User: The target is a bacterial 5'-deoxynucleotidase: MLEKLIDFFMKVLRLKRVPRSGWIYYGVRDPETVASHSFNVAFLSLILCEILKKEREIDCEKVLKMAILHELGEVELGDIHFEGRRLIGDAVEEGERRAVKEILEEAGLSSLYPVWEEFERAESFEANLVRALDKIDLYLTALDYEETGIKRLDAFWKTGANRKHFGVHPLIEKIFKILKERRDG

The starting binder is: SEKERLLEILREMLIKLLYLHKDKNYYEWKAYRNPGDRNYRRMYYYKEREYYRFQRRFYAILRRYDELN

Computed backbone of the complex, before any changes:
Amino acid sequence: MLEKLIDFFMKVLRLKRVPRSGWIYYGVRDPETVASHSFNVAFLSLILCEILKKEREIDCEKVLKMAILHELGEVELGDIHFEGRRLIGDAVEEGERRAVKEILEEAGLSSLYPVWEEFERAESFEANLVRALDKIDLYLTALDYEETGIKRLDAFWKTGANRKHFGVHPLIEKIFKILKERRDG
Amino acid sequence: SEKERLLEILREMLIKLLYLHKDKNYYEWKAYRNPGDRNYRRMYYYKEREYYRFQRRFYAILRRYDELN
């Protein structure tokens, strides 16, 4: 019903207030929100799909849905950084899965759950593209934070954990190389 | 060991962080459903500050733990 849909929209608004815990981990005081991150991931996904669809088949509608939905679990659990998740293993992942499923079901939007789950599985080209762009956004944001004097992020740049999915397409690797050169240069 | 003891503390803190987030969301929801009741709005702001203060402490300790390689 329309009231349940509006209730769902109001819950999703929480993402506008949830800070990116990864930046908190690195000592950024007033980091961007999950919603601001998710918007930029969706923007990158739109642009990369327009470029890449010229050379291969891509389900760009699904790519955009994944980009918009990938942080939906943060509505109930908050943004738990990768380093924090490793402390308690599968419990966070299972809790996130249940929360996303419940939120979508309550809104009558259960048909979106397989799209969210495909992103979580990271097995399709579309899912791996979004995961790569999710991390490209981190490097763009890190450059911005360093260039505007908010925080030096040497430890962030040293870890390789964020580059796991950059092999999805050579264009992603080229983008990262340019970002790295701009940081180092 | 110090590292093992710190890990146990961090696990407890993460569980509490998840609970504080859920508690914050509860009062946010109650405030949304009861717009004429300012007490829910006050509780939400209190829980929000408690959550973010604890979150910053948790991640600061987690980073120190990671530096103990």

Where do they meet?

Model: The binder's first helix runs along target D7 to R14, the stretch from V75 to I80, and L87. Its second helix faces target R17 to Y26 and H81 to L87. The structures, and every verdict on whether binding rises, falls or holds, are computed rather than measured.

User: Do the binder mutations R56K and Y59R strengthen its hold?

Model: No, predicted binding is far weaker, with no reliable bound structure. R56 only grazes target I24, but Y59 nestles among target S21, I24, Y25 and H81, hydrogen bonding to S21 and the H81 backbone. Losing that ring is the likelier cause, though this trial cannot separate the mutations.

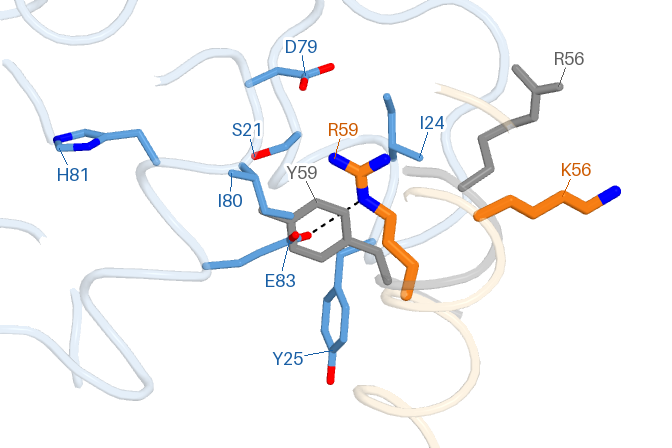
Y59R and R56K near target S21, I24, Y25 and H81, with old side chains gray, new ones orange and target residues blue. Only one of the repeated predictions is pictured each time, with dashes for its possible hydrogen bonds; the discussion ignores those that don't recur across predictions.

User: Do H21K and Q55L make the binder stick better?

Model: No, predicted binding stays roughly where it was. Lysine still touches target E76 and L77 but gives up histidine's backbone hydrogen bonds, and L55 only brushes target I24. Those bonds may be dispensable.

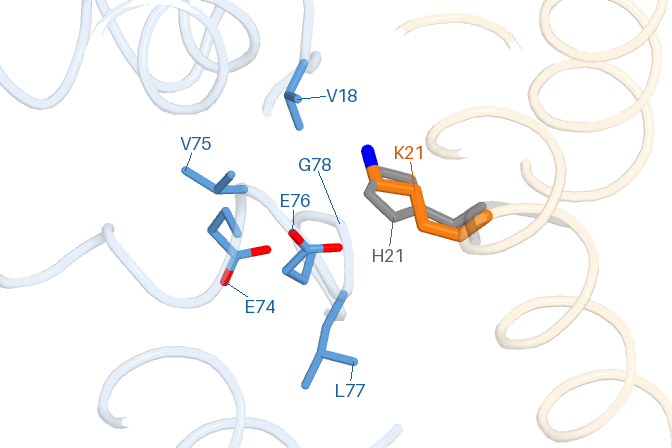
H21K beside target E76, L77 and G78.

User: Would dropping L10I and R33W mean missing a better binder?

Model: No, predicted binding declines. I10 settles against target L87, but tryptophan cannot reproduce R33's salt bridge to target D7, and binder Y32 also loses its hydrogen bond there. That acid seems to favor polar partners.

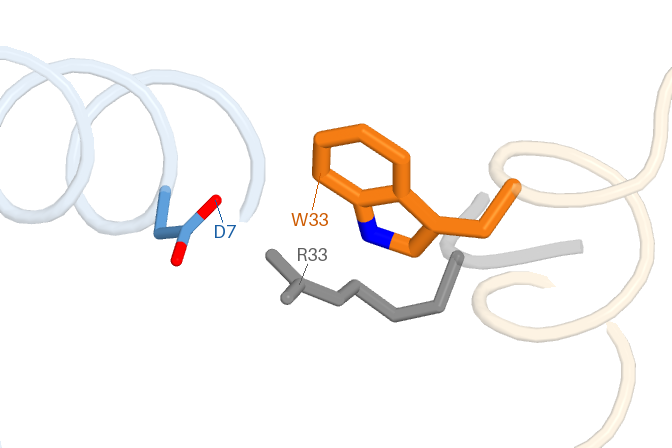
R33W beside target D7.

User: Do E48W and D66V strengthen the hold?

Model: Yes, predicted binding improves, and this design becomes the current lead. W48, like the glutamate, only skims target R17. D66 has a hydrogen bond to target Y25 and a salt bridge to target R86, but sits near the like-charged target E83. Valine gives up both bonds and rests against E83. Relieving that repulsion may help, though neither mutation is tested alone.

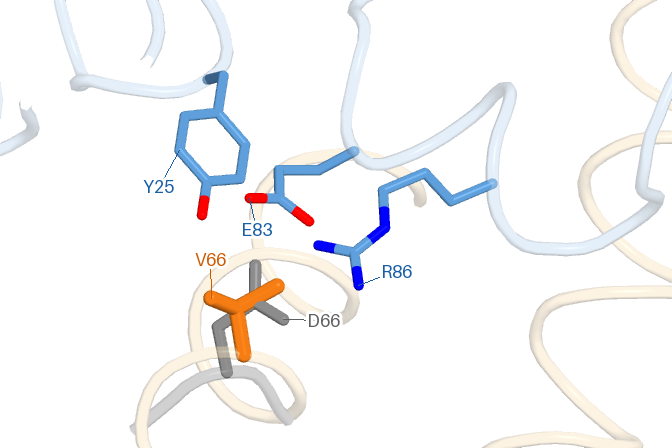
D66V among target Y25, E83 and R86.

User: Does that lead stick better with Y32F and L62Y?

Model: No, predicted binding is much worse, and no convincing complex emerges. Phenylalanine lacks the hydroxyl that Y32 offers target D7, while tyrosine may be too bulky for L62's place among target Y25, E83 and L87. Either could be responsible.

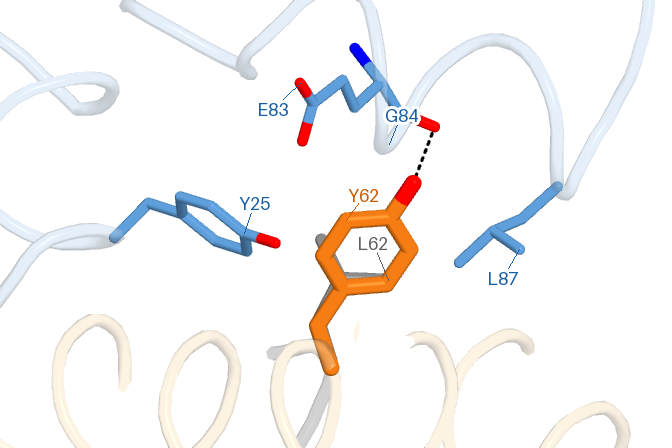
L62Y among target Y25, E83 and L87.

User: Would I miss anything by skipping H21R and Q55H?

Model: No, binding is predicted to weaken. Arginine hydrogen bonds to the target backbone at E74, V75 and E76, where histidine reaches V75 and G78. H55 keeps glutamine's contact with target I24 and adds S21. These contacts do not explain the decline.

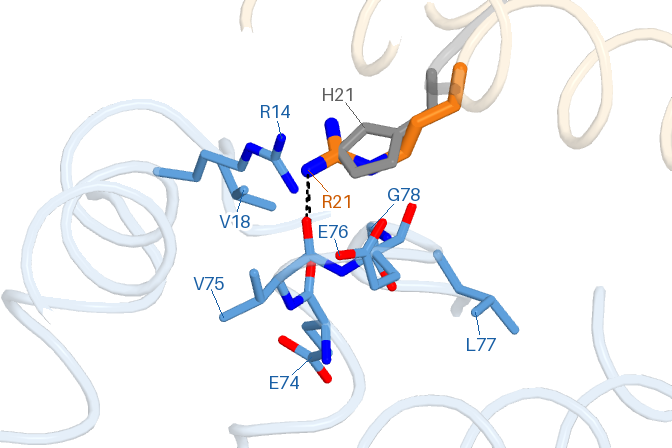
H21R along target E74 to G78.

User: Do K22A and F58Q tighten the grip?

Model: No, predicted binding falls sharply, leaving no trustworthy binding mode. K22 has no steady target contact, whereas F58 lies against target L87. Putting a polar amide beside that leucine is the more plausible culprit.

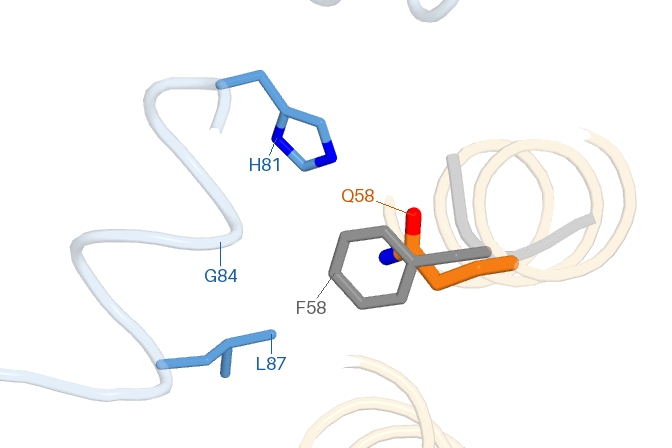
F58Q near target H81, G84 and L87.

User: Is the binder stickier with E28Y and Y44Q?

Model: No, predicted binding is worse. Tyrosine still leans on target R14 but forfeits E28's salt bridges to target R14 and R17, suggesting this basic patch favors an acid. Position 44 is marginal either way, moving from the edge of R17 to that of R14.

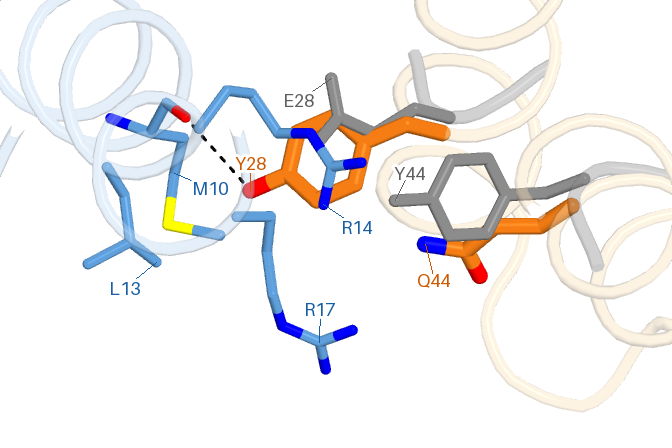
E28Y and Y44Q facing target R14 and R17.

User: I'm tempted to drop K22L and F58L. Would that cost me a better binder?

Model: No, computed binding declines. L22 merely grazes target E76, L58 loses phenylalanine's contact with target L87, and binder L14 and L18 leave target I80. Position 58 may need the ring's reach, although both trials there also change K22.

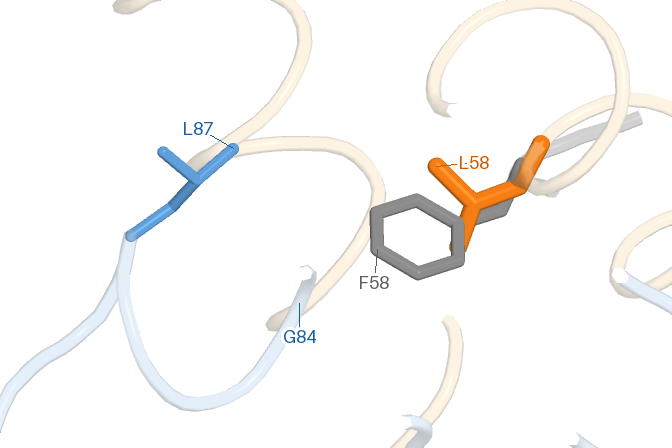
F58L near target G84 and L87.

User: Do N25Q and Y44Q strengthen binding?

Model: No, it is predicted to be far weaker. Q25 keeps the hydrogen bond to the target V75 backbone but shifts from target R14 toward E76. Q44 makes no steady contact, and binder L14 and L18 again leave target I80. The longer amide may displace the first helix, but Y44Q appears in both declining pairs and could contribute.

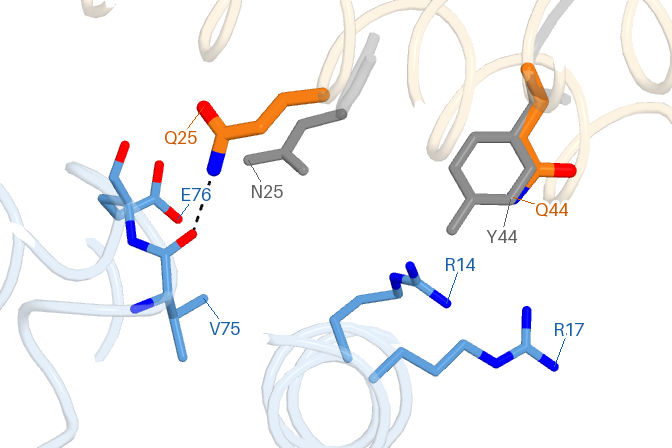
N25Q and Y44Q near target R14, R17, V75 and E76.

User: Do L7A and R56W help it stick?

Model: No, predicted binding is about the same. Position 7 stays at the fringe of target L87. In the current lead, R56 touches target I24 and hydrogen bonds to the target R29 backbone. Tryptophan swaps that bond for broader contact with target G27, V28 and R29, perhaps an even trade.

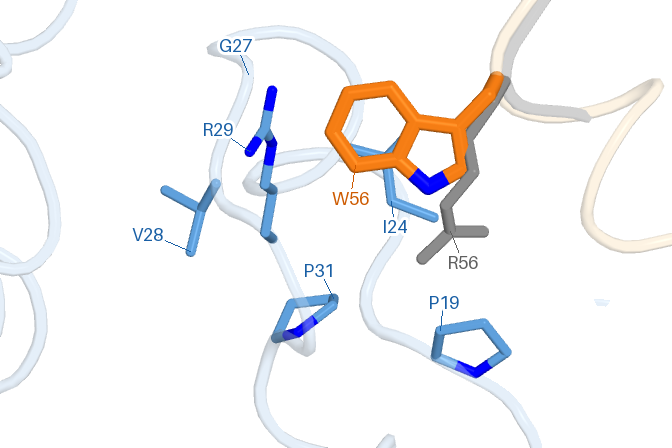
R56W against target I24, G27, V28 and R29.

User: Would leaving out Y32K and R56L forfeit an improvement?

Model: No, modelled binding declines. K32 loses the hydrogen bond to target D7 and hardly reaches target M10, while binder W29 and R33 also let go of D7. L56 touches target R29 but loses I24 and the backbone bond. Either loss could matter.

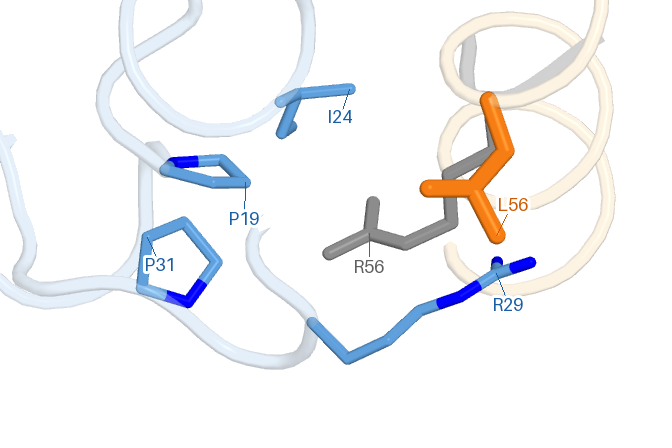
R56L near target I24 and R29.

User: Do R11F and L18Y give a firmer hold?

Model: No, predicted binding drops steeply. F11 cannot make arginine's hydrogen bond to the target L87 backbone and only brushes that residue. Y18 loses leucine's snug contact with target L77 and I80. The rings apparently fit this hydrophobic surface less well than the flexible side chains.

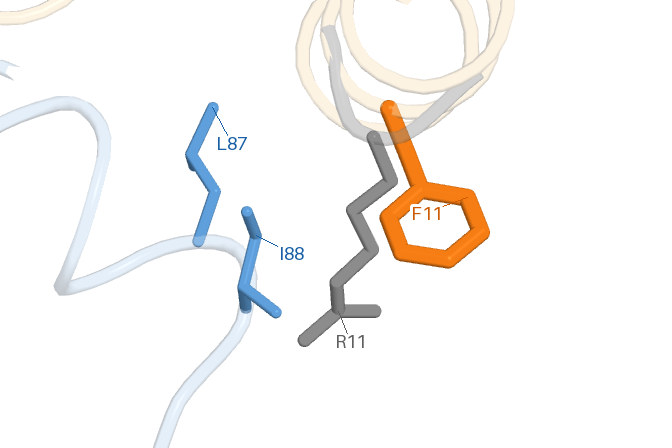
R11F beside target L87 and I88.

User: Do L62H and V66S improve attachment?

Model: No, predicted binding is far worse. H62 keeps leucine's neighbors, target Y25, E83 and L87, and S66 trades contact with E83 for a hydrogen bond to Y25. Both mutations add polarity, so the cost may lie in burying polar groups where nonpolar ones fit.

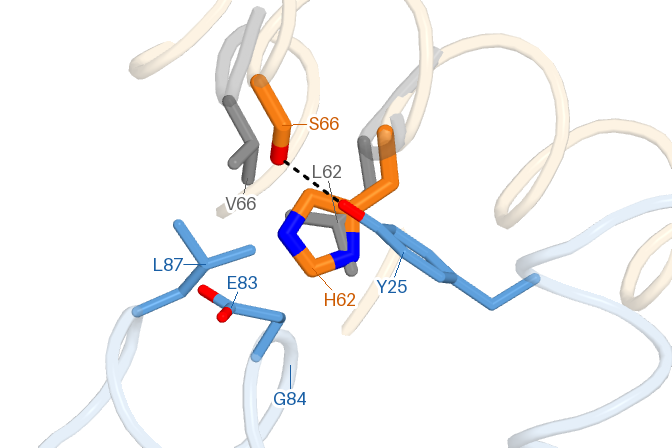
L62H and V66S near target Y25, E83 and L87.

User: If I drop L7K and H21F, do I miss a better binder?

Model: Yes, keep them: predicted binding improves, making this the current lead. K7, like leucine, scarcely meets target L87. F21 gives up histidine's backbone hydrogen bonds, keeps contact with target E76, L77 and G78, and adds target V18. Since the lysine and arginine pairs bring no gain, nonpolar coverage may matter more here than hydrogen bonding, though F21 is not tested alone.

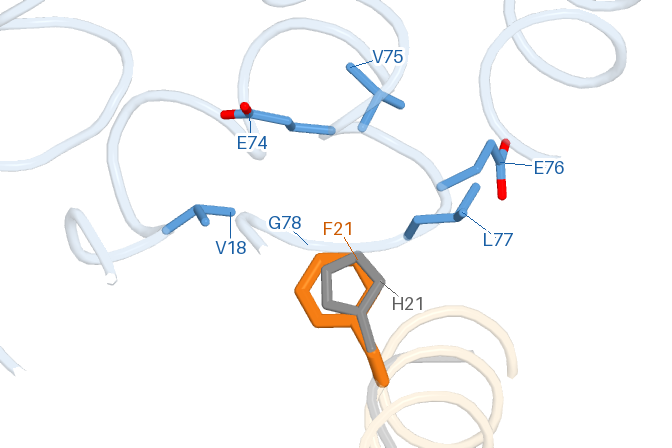
H21F among target V18, E76, L77 and G78.

User: Do Y44F and R56Y strengthen the hold?

Model: No, predicted binding stays about level. F44 sits more fully against target R17. Y56 keeps contact with target I24, lies along target R29, and moves the backbone hydrogen bond from R29 to D30. Neither mutation is carried forward.

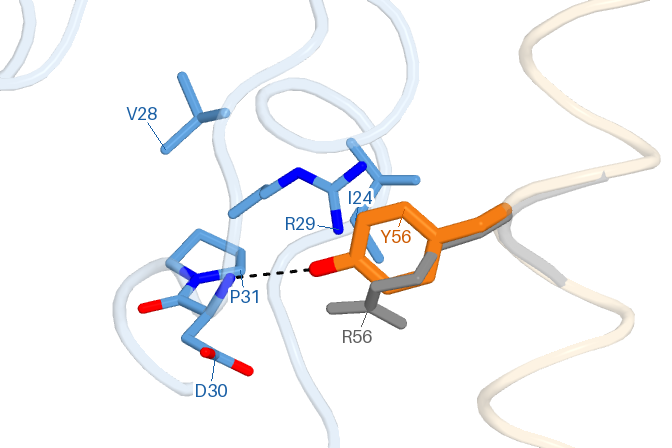
R56Y beside target I24, R29 and D30.

User: Which design is best overall, and what does this target want?

Model: The best carries L7K, H21F, E48W and D66V, and is predicted to bind far better than the start: SEKERLKEILREMLIKLLYLFKDKNYYEWKAYRNPGDRNYRRMYYYKWREYYRFQRRFYAILRRYVELN

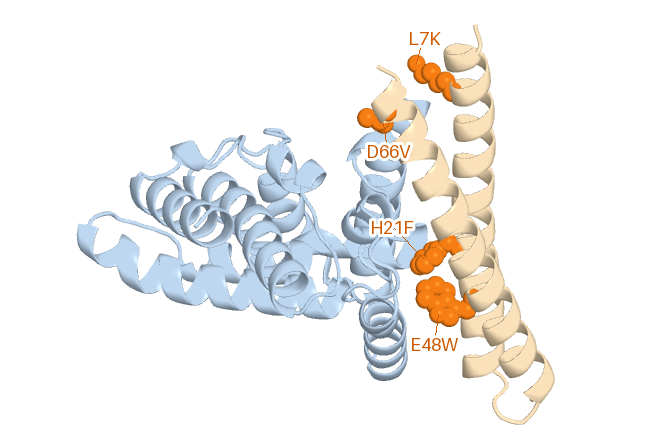
The final complex, with the target pale blue, the binder pale orange and the changed side chains as orange spheres.

The mutations come in pairs, so individual roles are inferences. The predictions favor a largely nonpolar center: binder L14 and L18 over target I80, F21 between target V18 and L77, F58 against target L87, and Y59 among target I24, Y25 and H81. They favor aliphatic L62 and V66 beside target E83, and accommodate W48, which in the final design lies against target R17 and V18.

Around that center, they favor matched polar partners: binder Y32 and R33 for target D7, E28 for target R14, and N25 and R11 for the target backbone at V75 and L87. Position 7 tolerates variety, and position 56 accepts arginine or a large aromatic.

The predictions argue against losing the rings at 58 and 59, placing polar side chains at 62 and 66, putting aromatics at 11 and 18, or trading a good fit for extra hydrogen bonds.